Side-chain changes in a minibinder against a Nocardia transcriptional regulator

The target was a winged helix-turn-helix transcriptional regulator from Nocardia cyriacigeorgica.

Target sequence: MSRDAGGFELPLRMLAAFRAAIDEVHADLAEHGHPDLRPMHGFLFQAIARSGPQGCTAADLGRALGISKQAAGKHIDNLERLGYLRRGHDPADARRKVYTLSDRGVEMLDRSAATFDRIHARWAAALGAERMAALEADLRTLAPGELFRMDTPSWFGP

Starting binder sequence: SELDEDFNRFIFSLLAGATARIVKNRGPEEPLAKKALEAMLAASRAMKDPDSTPDEVSRALDEALDALLEAIEDR

Co-folded model of the target and the binder:
Amino acid sequence: MSRDAGGFELPLRMLAAFRAAIDEVHADLAEHGHPDLRPMHGFLFQAIARSGPQGCTAADLGRALGISKQAAGKHIDNLERLGYLRRGHDPADARRKVYTLSDRGVEMLDRSAATFDRIHARWAAALGAERMAALEADLRTLAPGELFRMDTPSWFGP
Amino acid sequence: SELDEDFNRFIFSLLAGATARIVKNRGPEEPLAKKALEAMLAASRAMKDPDSTPDEVSRALDEALDALLEAIEDR
């Protein structure tokens, strides 16, 4: 029972748990060839990967992340310079730039997924498998919807 | 970048609300409330300083979060 923080305690605890997982993933990435990535890049990579081999435009990414096309373009330019994205063009419209993950981008996502699996196993061992499954089910109930929906208005705005 | 700034502003707003609530309930001179308030002021300065790097801003926000969690656990 925490009366000092009131309703802020729950989101603070959720943020702390998120930070713990993300910090471990990014520490592992930094040690294994990905030192330039920051936590917010993960949302970008997931949105691009979800688009599949067709890729996504800067407008698609902006909508997915809840940011302007211009801001999305700046993130794309940075990740392309770092070697994580490939630029292509829509065969039906050469003016339309589309982006897919490079081999480096795919390798980074695979590594982060393996680290998330290790974190999950460790947390399940600490809580017990049934309590971990119950926690995940409760979060699904409280926050329904697809994971990593970046176009949810309340997280990033506009 | 705009995405980094939006995320940091969101985090700061959550931490600021929690800090204000703790200060209201404990008083501004209570040691953990004071520590949390001081950490939030440092984070605010880092976010406003054009010379601050994204890593420096993130570190300041992490320190503010840690101070708040300590205050909450001292109930």

Every structure described here was predicted, and every gain or loss in binding was a model's judgment of those structures, not a measurement.

Round 1 applied p.Asp6Arg and p.Asp62Ser to the starting binder, and the calculation favored the pair. In binder helix 1, Asp6 had only grazed target Phe156, whereas the longer arginine hydrogen-bonded to the backbone of target Gly66. In helix 3, Ser62 replaced a salt bridge to target Arg19 with a hydrogen bond and removed a negative charge from beside target Asp23. Either change could have helped, and both entered the running best design, the incumbent.

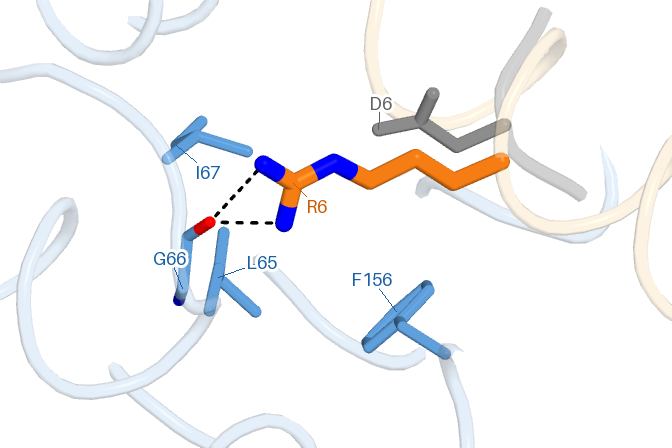
The p.Asp6Arg change, with the old side chain in gray, the new one in orange and target Leu65, Gly66, Ile67 and Phe156 in blue. Here and below, any dashes link polar atoms that lie close in one sampled model; the discussion ignores those that don't recur across predictions.

Round 2 combined p.Glu2Gln with p.Leu14Arg and was strongly disfavored. Binder Glu2 had rested against target Ala71, and binder Leu14 against target Phe8, Pro11 and Leu12. The variant could not be placed reliably on the target. Forcing a charge into that nonpolar patch was a plausible cause, although the changes were not tested apart.

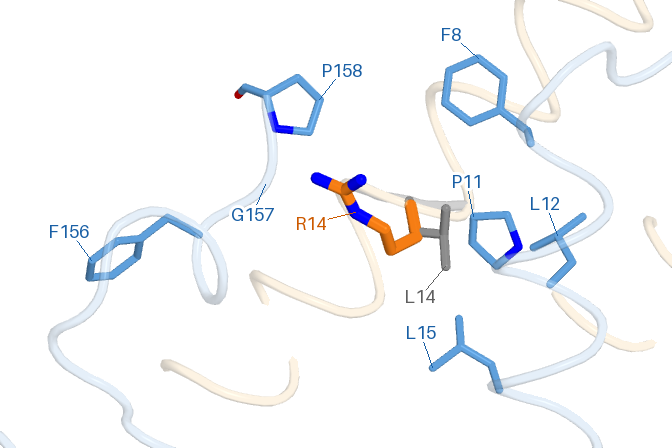
The p.Leu14Arg change, shown with target Phe8, Pro11, Leu12 and Leu15.

In round 3, p.Asp66Gln alone was heavily disfavored by the calculation. Binder Asp66, in helix 3, had formed a salt bridge with target Arg19, and the variant yielded no trustworthy bound arrangement. Glutamine can hydrogen-bond but is neutral, which suggested that the negative charge mattered here.

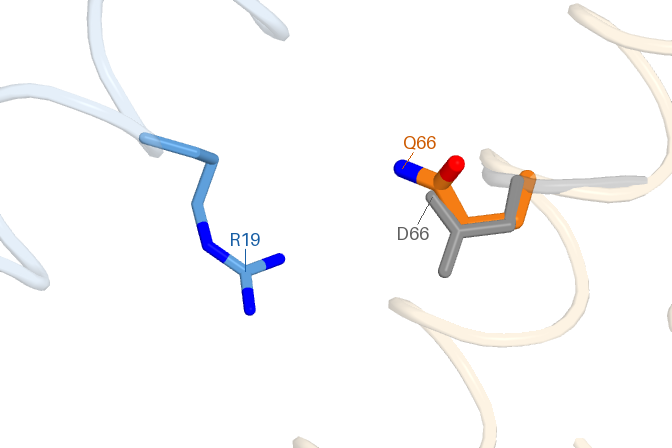
The p.Asp66Gln change beside target Arg19.

Round 4 brought p.Ala18Leu and p.Leu69Ile, which the calculation disfavored by a wide margin. Binder Ala18 had nestled against target Phe8 and Leu12, and binder Leu69 against target Ala16. The new complex was too uncertain to read. Leucine may have been too large for position 18, or the beta-branched isoleucine may have suited helix 3 poorly.

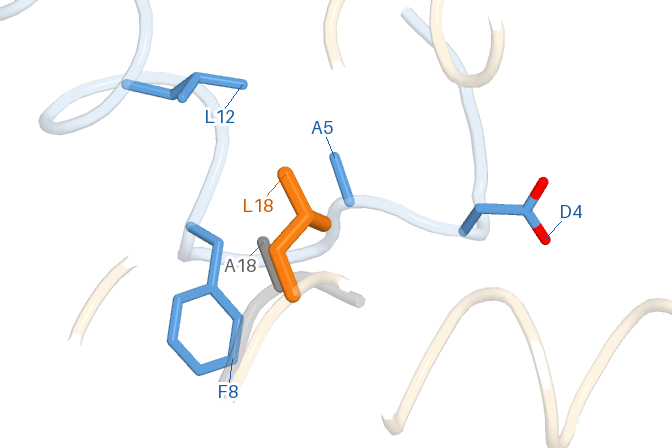
The p.Ala18Leu change with target Asp4, Ala5, Phe8 and Leu12.

The changes in round 5, p.Arg6Ala and p.Ser62Asp, were disfavored. Binder Ala6 touched target Phe156 but gave up the hydrogen bond to target Gly66. Binder Asp62 regained its salt bridge with target Arg19, along with its proximity to the like charge of target Asp23. The lost bond and the renewed repulsion were both possible costs, and the round 1 design remained the incumbent.

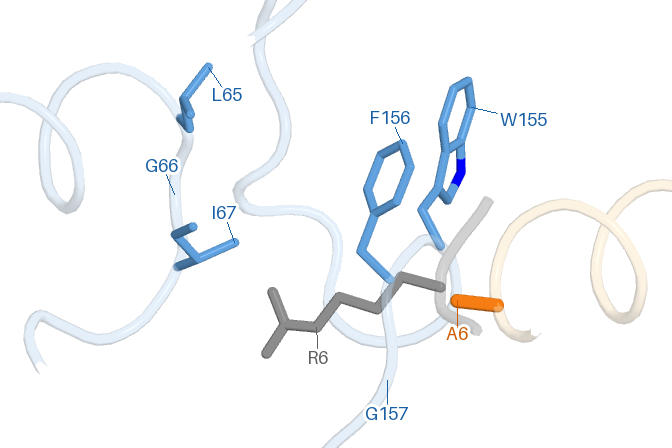
The p.Arg6Ala change, with target Gly66, Trp155 and Phe156 among the residues drawn.

Round 6 tried p.Ile22Thr with p.Glu73Gly, and the calculation disfavored the result. Binder Ile22 had lain against target Asp4 and Ala5; threonine kept the Asp4 contact and added a main-chain hydrogen bond there, but left Ala5. Binder Gly73 lost the salt bridge to target Arg13, although binder Ile72 now reached that arginine. The missing charge, reduced packing or glycine's tendency to loosen helices could each have contributed.

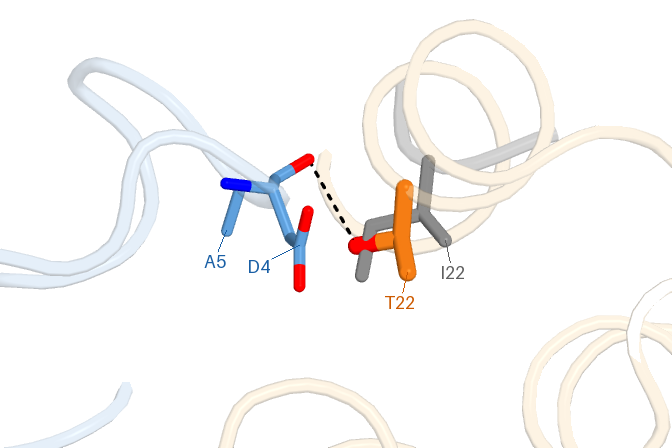
The p.Ile22Thr change next to target Asp4 and Ala5.

In round 7, p.Ala18Trp was strongly disfavored. Where the binder's alanine had fitted against target Phe8 and Leu12, tryptophan left no dependable model of the complex. Taken with round 4, this suggested that position 18 had room for only a small side chain.

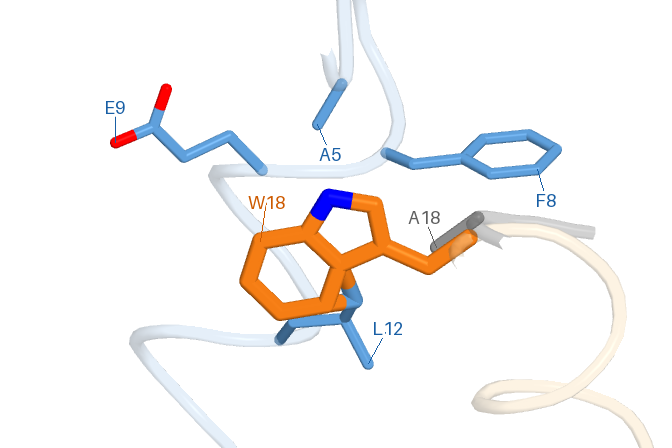
The p.Ala18Trp change with target Ala5, Phe8, Glu9 and Leu12.

Round 8 paired p.Asp4Glu with p.Phe10Ala and was favored by the calculation. Binder Glu4 preserved the salt bridge to target Arg38 and, being one methylene longer, also lay against target Met40. Binder Ala10 retained little of phenylalanine's contact with target Trp155, and binder Leu69 lost touch with target Ala16. Glutamate's reach may have outweighed these losses, or removing the ring may itself have helped. Both changes joined the incumbent.

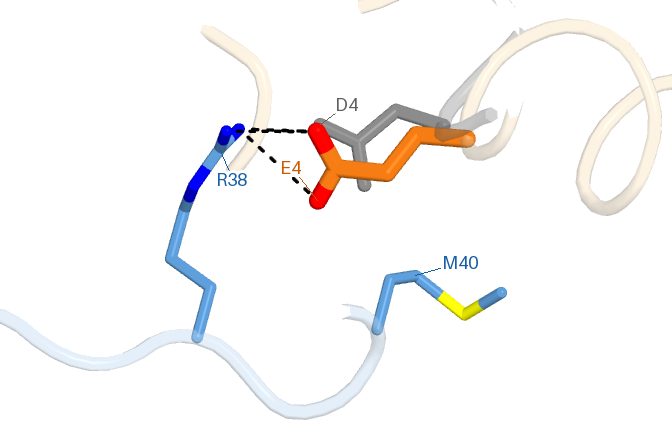
The p.Asp4Glu change alongside target Arg38 and Met40.

Round 9 tested p.Ser1Asn, which was neither favored nor disfavored. Asparagine made fuller contact with target His75 than the binder's serine had, but a contact at a probably mobile chain end may have been worth little. The incumbent kept Ser1.

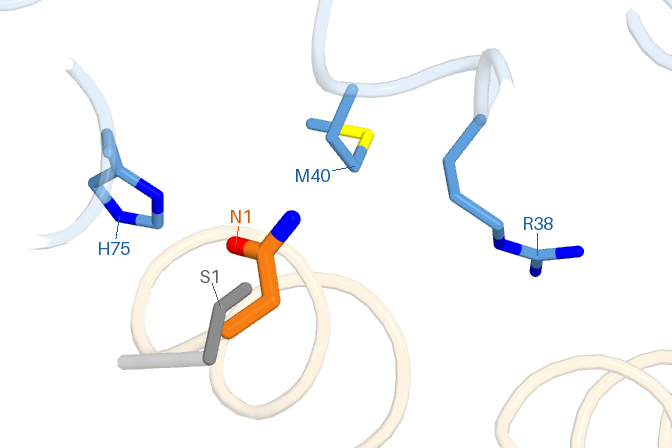
The p.Ser1Asn change with target Arg38, Met40 and His75.

In round 10, p.Phe7Val and p.Ile11Phe together were disfavored. Binder Phe7, in helix 1, had packed against target Met40 and Trp155; valine kept these neighbors and added target Met150. Binder Phe11 met target Leu15, as isoleucine had, while binder Pro54 lost contact with target Arg38. These contacts did not clearly explain the outcome.

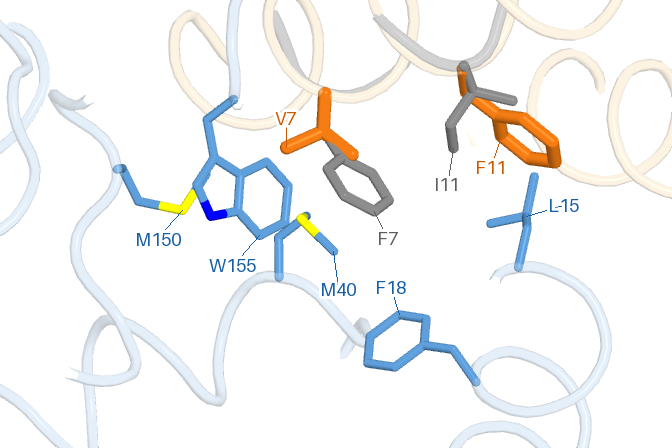
The p.Phe7Val and p.Ile11Phe changes with target Leu15, Phe18, Met40, Met150 and Trp155.

Round 11 made p.Ser62Asp by itself, and the calculation disfavored it. The binder exchanged serine's hydrogen bonding to target Arg19 for a salt bridge, again placing a carboxylate near target Asp23. This isolated serine as the preferred residue of the two, probably because it engaged the arginine without repelling the nearby acid. A salt bridge has to be judged together with the charges around it.

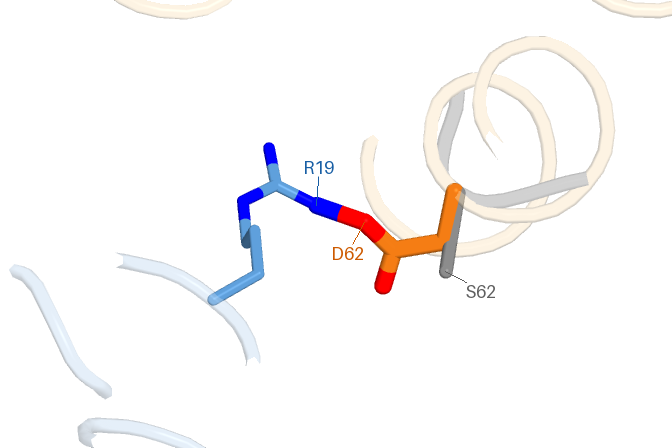
The p.Ser62Asp change beside target Arg19.

Round 12 combined p.Phe7Val with p.Ile11Ser and was sharply disfavored. Binder Val7 contacted target Met40 and Phe156 but no longer Trp155, while binder Ser11 lost target Leu15 and found no stable partner. This variant differed from that of round 10 only at position 11, so its larger setback pointed to a need for nonpolar packing against Leu15.

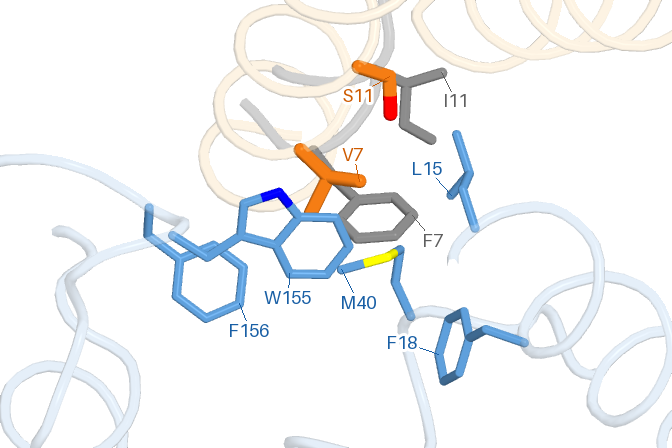
The p.Phe7Val and p.Ile11Ser changes with target Leu15, Phe18, Met40, Trp155 and Phe156.

Round 13 introduced p.Glu4Tyr and p.Ile72Tyr, a combination the calculation disfavored. Binder Tyr4 still touched target Met40 but could not form the salt bridge to target Arg38. Near the end of helix 3, binder Tyr72 kept target Ala5 and traded target Glu9 for Leu12. The lost charge pair was a likely cost, though the added bulk at position 72 could not be excluded.

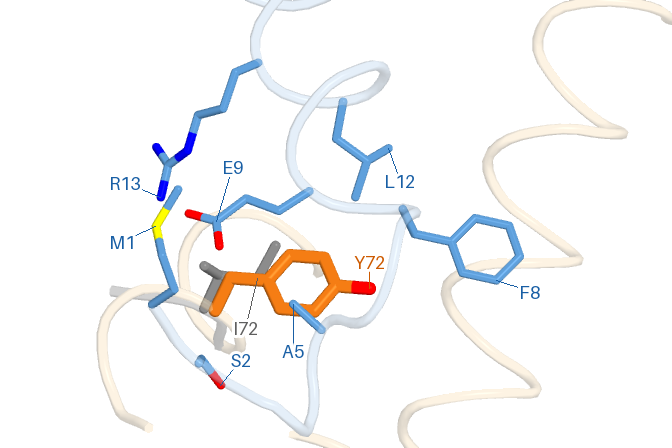
The p.Ile72Tyr change, with target Ala5, Glu9 and Leu12 among the residues drawn.

In round 14, p.Phe7Met and p.Ser58Gly left the calculation's verdict about level. Binder Met7 packed against target Phe43, Met150 and Phe156 in place of Met40 and Trp155, and binder position 58 had no lasting target contact before or after. A long, flexible nonpolar side chain apparently could stand in for the ring. Neither change was carried forward.

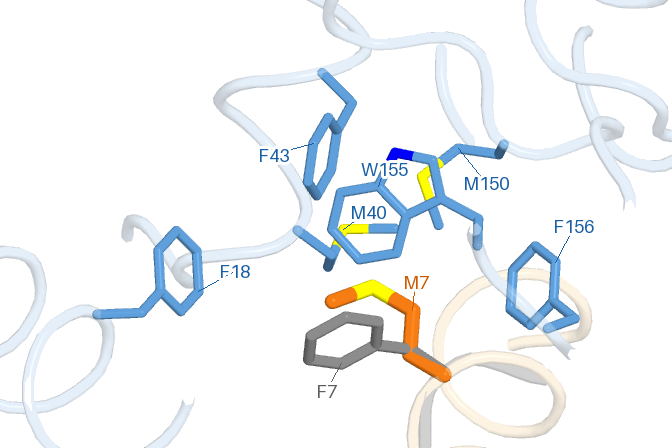
The p.Phe7Met change with target Met40, Phe43, Met150, Trp155 and Phe156.

Round 15 made p.Arg26Ala and p.Glu73Asp, and this pair was favored. Binder Arg26 had formed a salt bridge with target Asp4. Alanine instead lay against target Arg3 and made a main-chain hydrogen bond with target Ser2, while binder Ile22 and Glu30 also gained contact with Arg3. Binder Asp73 preserved the salt bridge to target Arg13. The smaller residue at position 26 may have let the target's N-terminal segment settle closer, but its effect was not isolated. The incumbent took both changes.

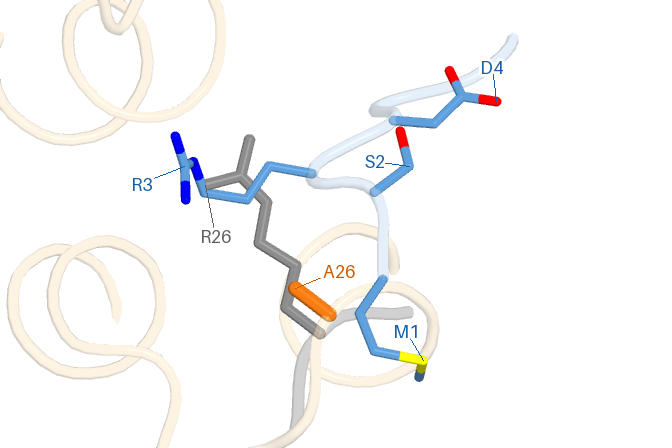
The p.Arg26Ala change with target Met1, Ser2, Arg3 and Asp4.

The round 16 changes, p.Phe7Leu and p.Leu65Ala, were disfavored by the calculation. Binder Leu7 lost target Met40 and Trp155 and merely brushed Phe156. Binder Leu65 had covered target Leu15, Ala16 and Arg19, whereas alanine scarcely reached Arg19, and binder Ser62 lost its backbone hydrogen bond to that arginine. Thinner packing on either helix could have accounted for the result.

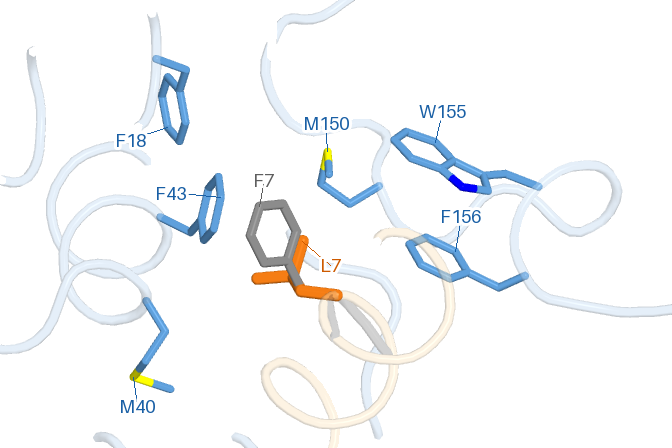
The p.Phe7Leu change with target Met40, Phe43, Trp155 and Phe156.

Round 17 joined p.Ala71Gln to p.Asp73Thr and was disfavored. Binder Gln71 leaned on target Arg3 in place of alanine's backbone hydrogen bond, and binder Thr73 lost the salt bridge to target Arg13. The bond between binder Ala26 and target Ser2 also disappeared. Gains elsewhere, including a salt bridge from binder Asp55 to target Arg38, apparently did not compensate. As in round 6, the acid at position 73 was removed alongside another change, so its role remained an inference.

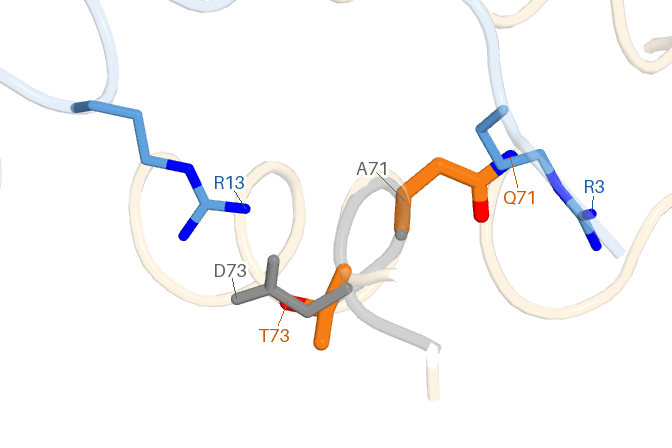
The p.Ala71Gln and p.Asp73Thr changes with target Arg3 and Arg13.

In round 18, p.Ala10Pro was favored by the calculation. Binder Ala10 had hardly reached target Trp155, whereas proline packed against it. Binder Glu2 also gained a hydrogen bond to the backbone of target Ser68, and binder Leu3 gained contact with target Leu44 and His75. Proline usually strains a helix, but its ring pairs well with aromatic faces, and here it may also have adjusted the start of helix 1. The change was kept.

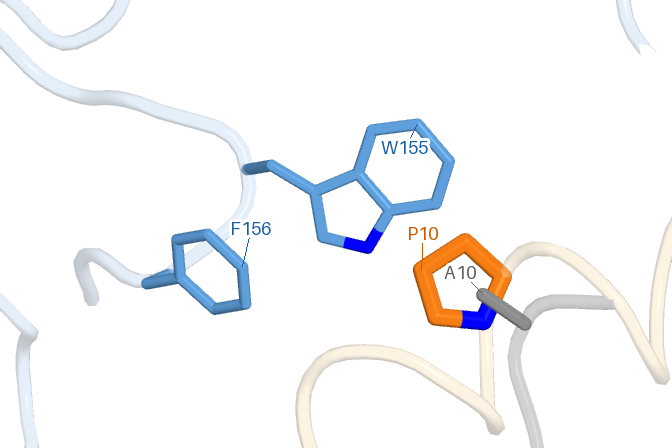
The p.Ala10Pro change beside target Trp155 and Phe156.

The round 18 design was the best overall, and the calculation strongly favored it over the start. It carried p.Asp4Glu, p.Asp6Arg, p.Phe10Pro, p.Arg26Ala, p.Asp62Ser and p.Glu73Asp, and its interface was predicted with confidence.

Final binder sequence: SELEERFNRPIFSLLAGATARIVKNAGPEEPLAKKALEAMLAASRAMKDPDSTPDEVSRALSEALDALLEAIDDR

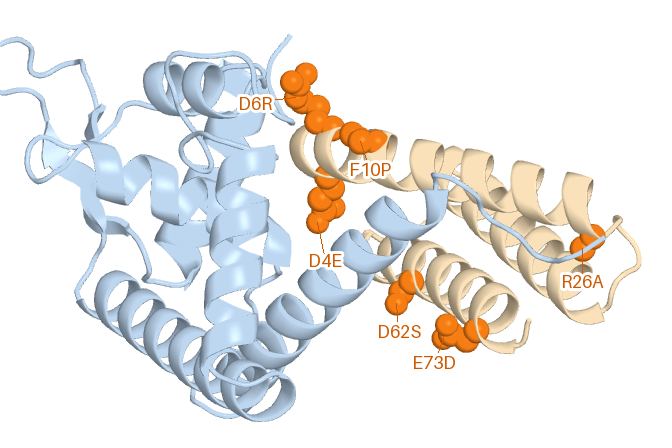
The whole final complex, with the target in pale blue, the binder in pale orange and the side chains that differ from the start as orange spheres.

Against this target, the predictions favored a closely fitted nonpolar face on binder helix 1. That meant phenylalanine, or perhaps methionine, at position 7 for the patch around target Met40 and Trp155, proline over alanine at 10, and a nonpolar residue such as isoleucine at 11 against target Leu15. Binder Leu14 and a small Ala18 covered the surface around target Leu12, with binder Leu65 adding packing from helix 3.

Around that face, the predictions favored binder acids at position 4 for target Arg38, at 66 for target Arg19 and at 73 for target Arg13, but a neutral serine at 62, near target Asp23. Binder Arg6, reaching the target backbone, and Ala26, beside the target's N-terminus, also belonged to favored designs. The evidence was most direct at binder positions 10, 11, 18, 62 and 66; the other preferences rested on paired changes. The predictions argued against bulk at 18, a small polar residue at 11, an acid at 62 and loss of the acid at 66, and, less certainly, against a charge at 14 or shortened side chains at 7 and 65.